Nanobody substitutions at the interface with Darcynin 1

Darcynin 1 is a protein from Rhodobacterales, and the sequence used here may represent a single domain of it. The modelled binding site consisted mainly of a helical surface and a neighboring beta strand.

Target sequence: MTQTPARPPQTTGPAPVPLTVFLLLRARPSWLALDRSAREALAGPALAEAFGARGIRLRHFDAEAFHGRVSDIAMAEVDGPLAWHCAMERLRDSPLLARDHFEVVDILPAIEDGFRLYEAAAATLPQT

Starting design, a nanobody (VHH) of 122 residues: QWQLVESGGGLVQAGGSLRLSCTASGFTVSRYSNGWYRQTAGNEREWVAFIARGGTTNYADSVKGRFTISRDNAKNTVYLQMNSLKPEDTAVYYCATFVISTRDGGEIRFYWGQGTPVTVSS

This is the structural model for those sequences.
Amino acid sequence: MTQTPARPPQTTGPAPVPLTVFLLLRARPSWLALDRSAREALAGPALAEAFGARGIRLRHFDAEAFHGRVSDIAMAEVDGPLAWHCAMERLRDSPLLARDHFEVVDILPAIEDGFRLYEAAAATLPQT
Amino acid sequence: QWQLVESGGGLVQAGGSLRLSCTASGFTVSRYSNGWYRQTAGNEREWVAFIARGGTTNYADSVKGRFTISRDNAKNTVYLQMNSLKPEDTAVYYCATFVISTRDGGEIRFYWGQGTPVTVSS
Repeated sequence: MTQTPARPPQTTGPAPVPLTVFLLLRARPSWLALDRSAREALAGPALAEAFGARGIRLRHFDAEAFHGRVSDIAMAEVDGPLAWHCAMERLRDSPLLARDHFEVVDILPAIEDGFRLYEAAAATLPQT
Repeated sequence: QWQLVESGGGLVQAGGSLRLSCTASGFTVSRYSNGWYRQTAGNEREWVAFIARGGTTNYADSVKGRFTISRDNAKNTVYLQMNSLKPEDTAVYYCATFVISTRDGGEIRFYWGQGTPVTVSS
């Protein structure tokens, strides 16, 4: 089984529509039992491989004080749904998900200011 | 201003050993987590080894028992000792430092070196 090419598609052509993805996670007891150094040793490689190696910007938010199930939110800015799919495939294979340190509570993709993009697209429709 | 420079790559026979170095400028390596990654032609960059700020290490299954990551804080350098090398270890090796900062809204940043090629011949 061959893997997809390591290089991204050609950059000539229309820019992909940006996608913001909120990954809502719940830390499991196996994660909570780890000290900080052990948590870094697991999360660092996983996040670097899934997101950093693909140039995906990632932000992390603590949610445990505000939500009954979600403990962590990761916000990713990706170049479209394929970029997210590839990053998520790598994250699913990492110890964070494969060893049940976190459960995925929800994945919320969104387009920042999408109505403005809709208006721009409507202005360029051919008259028929 | 932050730079990572890898060195120590080259050609080596299967079963041999090689020590890669990653010297940082503009920051202190021990304040952050560090790792080694590798990439073969036509494939995605894969993780090899990791060392946390507190010194905890972790390795990819394919290199466990053969590779060791370490740090020399006086030289501001991260090392990858590679023993019992196999032709499958042939790749360009990249050093990485990554930063998690809650003061900047929790942005996770990754800094990469330019890579050092390693060829393991049979």

None of these binders was made or assayed, and both the structures and the effects on binding are predictions. Residues are numbered sequentially along each chain rather than by an antibody scheme, and belong to the nanobody unless marked as the target's. Each variant was built from and compared with the baseline, meaning the best design up to that point.

T56L changed a CDR2 threonine that hydrogen bonded to target Ser37 through both backbone and side chain, and rested against target Ser37 and Ala41. Predicted binding was essentially unchanged, and the starting design remained the baseline. Leucine still touched target Ser37 but made neither hydrogen bond, and Asn58 lost its bond to the backbone of target Ala41. New framework contacts, from Tyr37 to target Glu49 and from Trp112 to target Gly52, may have offset these losses.

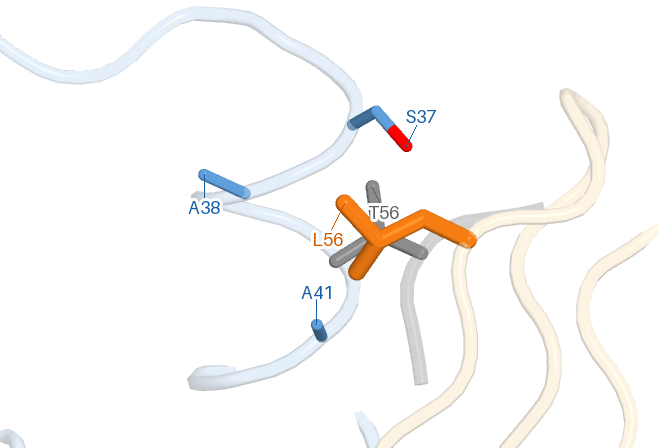
T56L with target Ser37, Ala38 and Ala41, showing the old side chain in gray, the new one in orange and the target's residues in blue. In every panel, a dashed line is a polar contact in that particular model; the text goes by what most predictions agree on, which may be fewer bonds.

S33G removed a CDR1 serine side chain that hydrogen bonded to target Glu40. The variant was predicted to bind better and became the baseline. Gly33 bonded to the same glutamate through its backbone, Arg53 settled against that glutamate too, and Phe98 reached target Leu47, although the Asn58 bond to target Ala41 was lost. Removing the side chain probably let the carboxylate approach the nanobody's main chain.

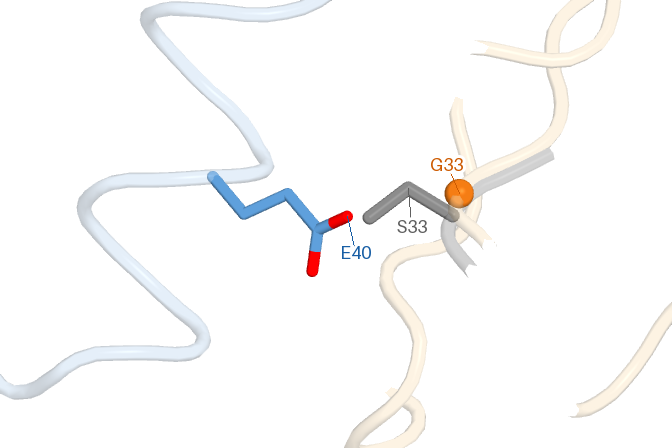
S33G with target Glu40.

G33Y and G106N together replaced two glycines whose backbones hydrogen bonded to the target, Gly33 to target Glu40 and Gly106, in CDR3, to the main chain of target His60. The pair was computed to be strongly unfavorable and was dropped. No reliable bound arrangement emerged. Either new side chain could have obstructed a close backbone approach, but their effects could not be separated.

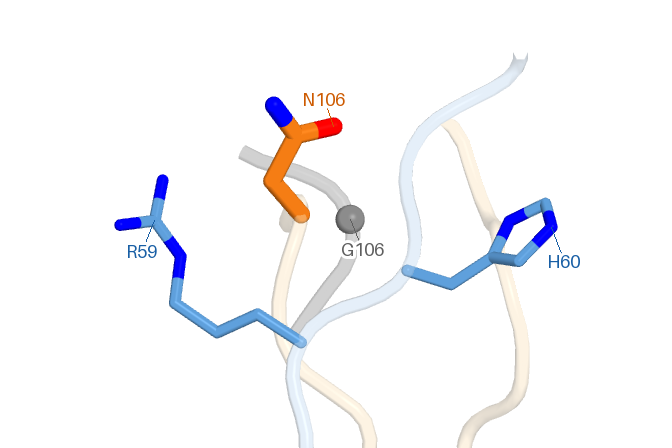
G106N with target Arg59 and His60.

A52S added a hydroxyl to a CDR2 alanine lying against target Ser37 and Glu40. It was expected to hurt binding, so alanine stayed. Ser52 formed a hydrogen bond to target Ser37, but the Thr56 backbone lost its own bond to that residue, and Trp47 lost its packing against target Glu49. The hydroxyl seems to have displaced an existing interaction, leaving little to repay the cost of taking a polar group out of water.

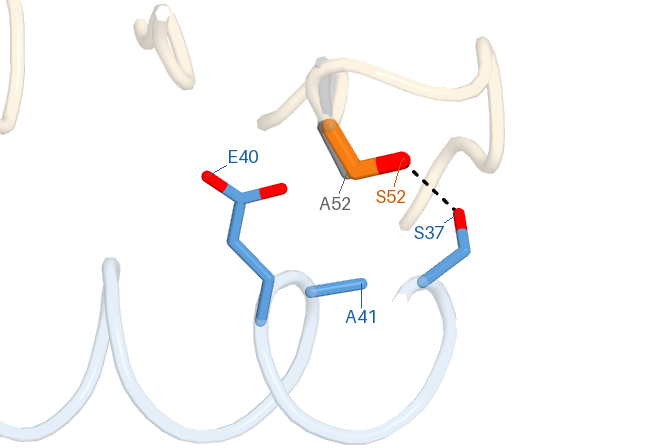
A52S with target Ser37, Glu40 and Ala41.

F50L and T56A were combined in CDR2. Phe50 had covered target Glu40, Ala41, Gly44 and Pro45, while Thr56 bonded to target Ser37 and touched target Ala41. This variant was far inferior by the score and was set aside. It could not be placed on the target with confidence. Since T56L had been tolerated earlier, loss of the aromatic ring was the likelier cause, though neither substitution was isolated.

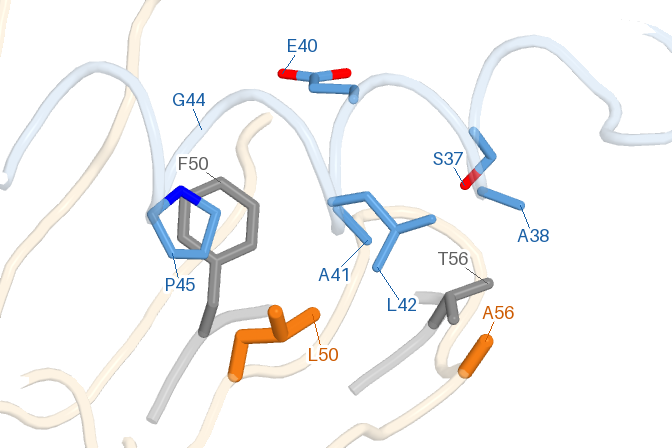
F50L and T56A with target residues including Ser37, Glu40, Ala41, Gly44 and Pro45.

F50D put aspartate in place of the same ring over target Gly44 and Pro45. Binding was predicted to be much worse, and the baseline kept Phe50. There was no trustworthy complex to inspect. A short, charged side chain would probably cover this flat stretch of helix poorly, and it might also repel target Glu40.

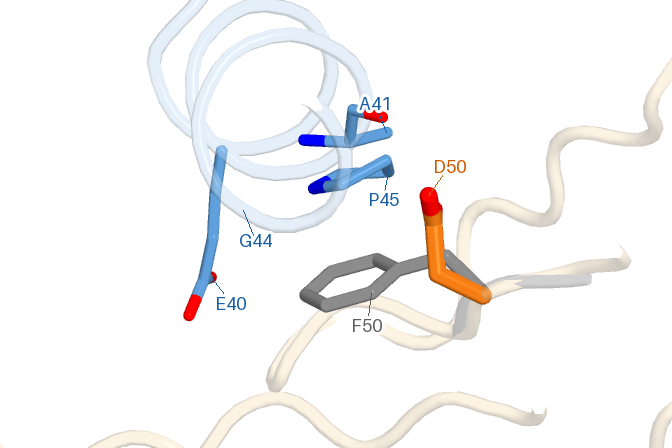
F50D, laid onto the earlier design's pose, with target Glu40, Ala41, Gly44 and Pro45.

I108M and Y111F were both in CDR3. Ile108 paired its backbone with that of target Leu58 and laid its side chain against target Leu58 and His60, whereas Tyr111 had no persistent contact with the target. The combination was computed to be unfavorable and was not kept. Met108 preserved the backbone bond but packed against target Leu47 and His60, while Phe98 lost touch with target Leu47. Contacts gained by Glu44 and Asn58 did not compensate. A poorer fit against the strand was plausible, although Y111F may have contributed.

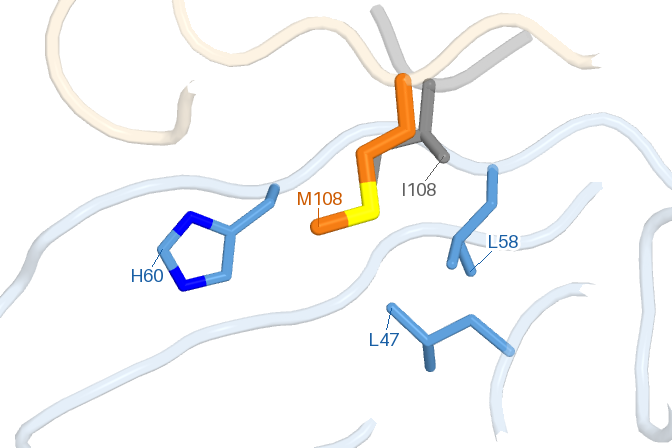
I108M with target Leu47, Leu58 and His60.

D104V replaced a CDR3 aspartate that only grazed target Arg59. The variant was about level with the baseline by the score and was not carried forward. Valine made equally marginal contact, which suggested that the aspartate's charge had added little despite the nearby arginine.

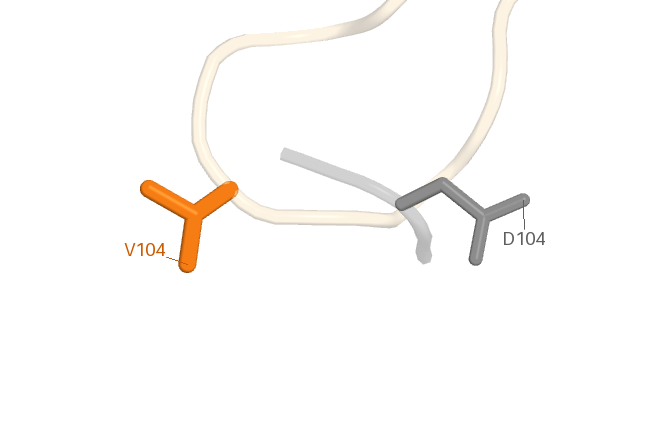
D104V, with the old binder laid onto the new pose and no target residue close enough to be drawn.

T56D and G106L altered the threonine that bonded to target Ser37 and the glycine that paired with the backbone of target His60. Together they were expected to hurt binding severely, and neither was retained. The variant had no dependable docked position. Both variants that gave position 106 a side chain thus fared badly, consistent with crowding at the strand, but each carried another substitution that could have been responsible.

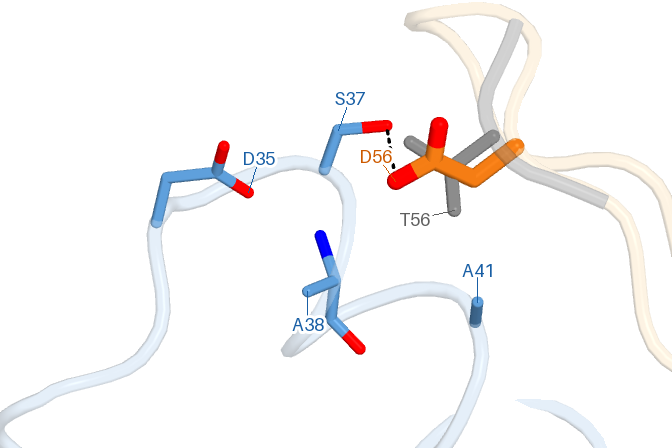
T56D with target Asp35, Ser37, Ala38 and Ala41.

I108L moved the branch point of the CDR3 side chain that lay against target Leu58 and His60. It was predicted to bind worse, and isoleucine stayed. Leucine kept those contacts and the backbone bond, and even reached target Leu47, so the contacts did not explain the result. The preference of beta-branched residues for an extended backbone was one possible reason, and it would also fit the methionine variant.

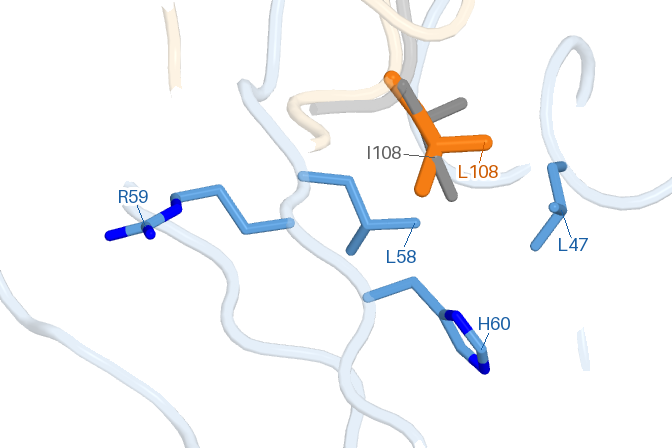
I108L with target Leu47, Leu58, Arg59 and His60.

F50M exchanged the ring covering target Glu40, Ala41, Gly44 and Pro45 for a flexible, sulfur-containing chain. By the score it was greatly inferior, leaving the baseline unchanged. Its placement on the target was uncertain. Hydrophobic character alone was apparently insufficient at this position.

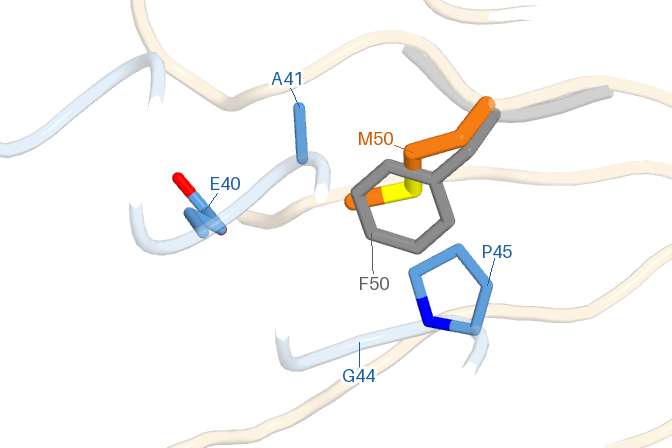
F50M with target Glu40, Ala41, Gly44 and Pro45.

F50N introduced a small, neutral amide where the phenylalanine met that same helical patch. The substitution was computed to be highly unfavorable and was discarded. Again no convincing complex was obtained. With charged, polar and nonaromatic hydrophobic replacements all faring badly, the simplest inference was that the patch needed a broad, flat ring, which can lie close to a helix where glycine leaves its surface open.

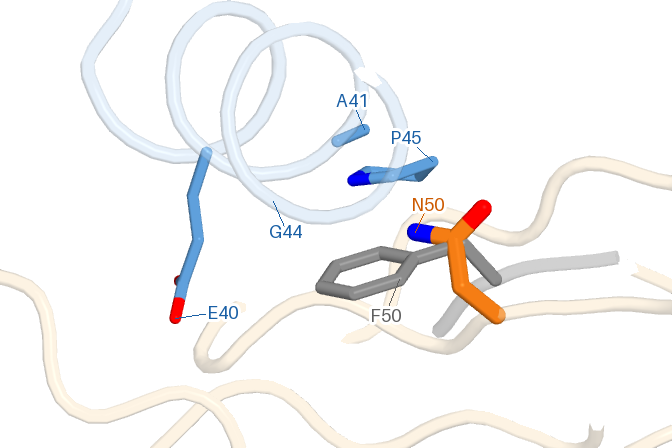
F50N with target Glu40, Ala41, Gly44 and Pro45.

A52V and E107H changed the CDR2 alanine beside target Ser37 and Glu40 and the CDR3 glutamate that formed a salt bridge with target Arg57. The variant was predicted to bind far worse and was not adopted. Its binding geometry was unresolved. Valine may have crowded the helix, in keeping with the serine result, or the loss of the charge pair may have mattered, or both.

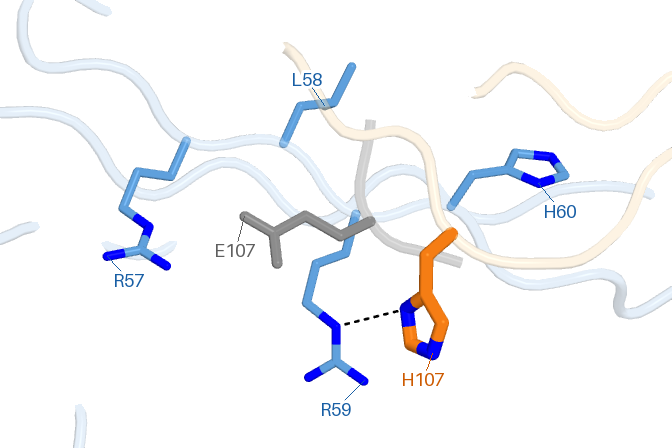
E107H with target Arg57, Leu58, Arg59 and His60.

I100R replaced a CDR3 isoleucine that made no consistent contact with the target. It was expected to help binding and joined S33G in the baseline. Arg100 hydrogen bonded to target His60 and lay against it, while framework Glu44 added packing against target Arg90. The long arginine side chain probably spanned a gap that isoleucine could not, bringing a hydrogen bond donor to the histidine.

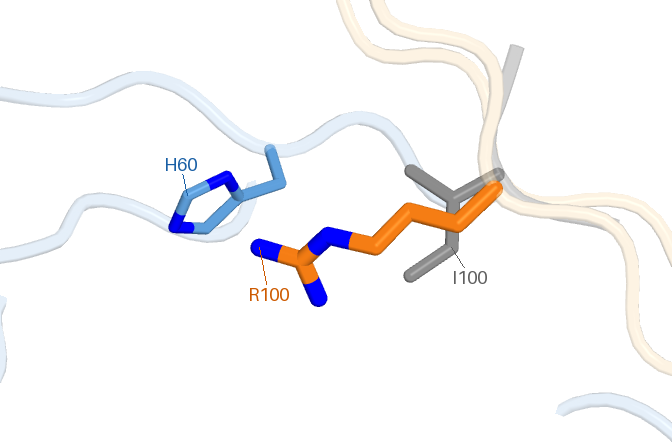
I100R with target His60.

G105N and F110W were paired in CDR3, where the Gly105 backbone bonded to target Arg59 and Phe110 sat against target Leu47, Ala48 and Gly52. The computed effect was roughly neutral, so the baseline stood. Both new residues kept their predecessors' contacts. Elsewhere, gains and losses may have cancelled: among other shifts, the Arg45 backbone gained a bond to target Arg54 while Gly33 lost its bond to target Glu40.

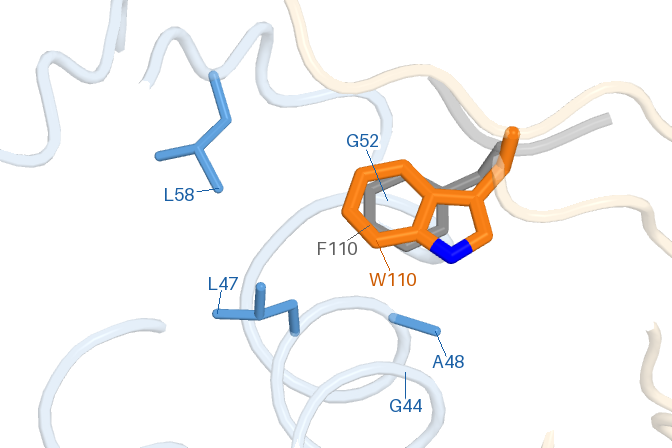
F110W with target Gly44, Leu47, Ala48, Gly52 and Leu58.

G54Q added a side chain to a CDR2 glycine at the fringe of the interface, just brushing target Ser37. It was expected neither to help nor to hurt appreciably, and was not kept. Glutamine scarcely touched the serine either, suggesting that there was room here but little for it to engage.

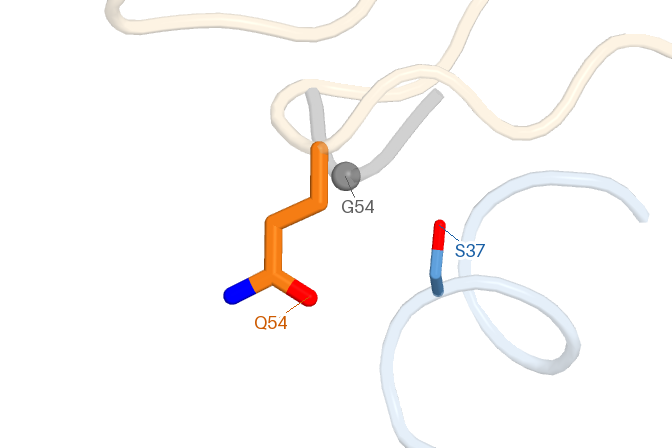
G54Q with target Ser37.

G54N and F98V changed that same glycine near target Ser37 and a CDR3 phenylalanine that lay against target Glu40, Gly44 and Leu47. This variant was superior by the score, and both substitutions entered the baseline. Asn54 only skimmed target Ser37, and Val98 retained just a faint contact with target Gly44. Tyr37 gained packing against target Pro45, while Ala52 lost contact with target Ser37, and Thr56 lost its backbone bond to that serine and its packing against target Ala41. These changes, mostly losses, did not explain the improvement. The nanobody may have settled differently on the helix, but neither substitution could be credited alone.

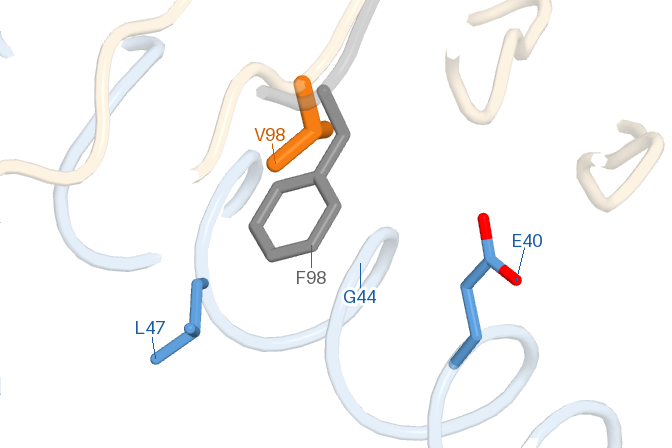
F98V with target Glu40, Gly44 and Leu47.

The best design overall carried S33G, G54N, F98V and I100R. It was predicted to bind far better than the starting design, and its interface was modelled with confidence.

Final sequence: QWQLVESGGGLVQAGGSLRLSCTASGFTVSRYGNGWYRQTAGNEREWVAFIARNGTTNYADSVKGRFTISRDNAKNTVYLQMNSLKPEDTAVYYCATVVRSTRDGGEIRFYWGQGTPVTVSS

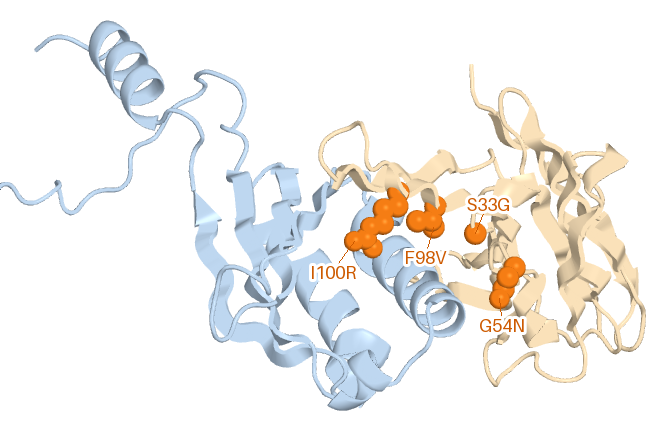
The whole final complex, with the target in pale blue, the nanobody in pale orange and the side chains that differ from the start as orange spheres.

On the target's helical surface, the predictions favored aromatic side chains laid over small residues. The clearest requirement was Phe50 over target Ala41, Gly44 and Pro45. Tyr37, Trp47, Phe110 and Trp112 extended this cover as far as target Ala53, although of these only position 110 was varied, accepting tryptophan alongside G105N. Position 98 did not need its ring, at least in the company of G54N. Around target Glu40, the preferred arrangement was glycine at 33 and alanine at 52, with Arg53 supplying a salt bridge. Framework Glu44, never varied, paired with target Arg54 and Arg90.

Along the target strand from Leu58 to His60, the predictions favored backbone hydrogen bonds from positions 105, 106 and 108, with isoleucine at 108 and an arginine at 100 reaching target His60. Positions 54, 56 and 104 each tolerated a single substitution without benefit. The changes to avoid, by these predictions, were removing the ring at 50, exchanging Ile108 for a similar hydrophobic residue and enlarging Ala52. Bulky side chains at 33 or 106 and loss of the acid at 107 also looked risky, though that evidence came only from paired substitutions.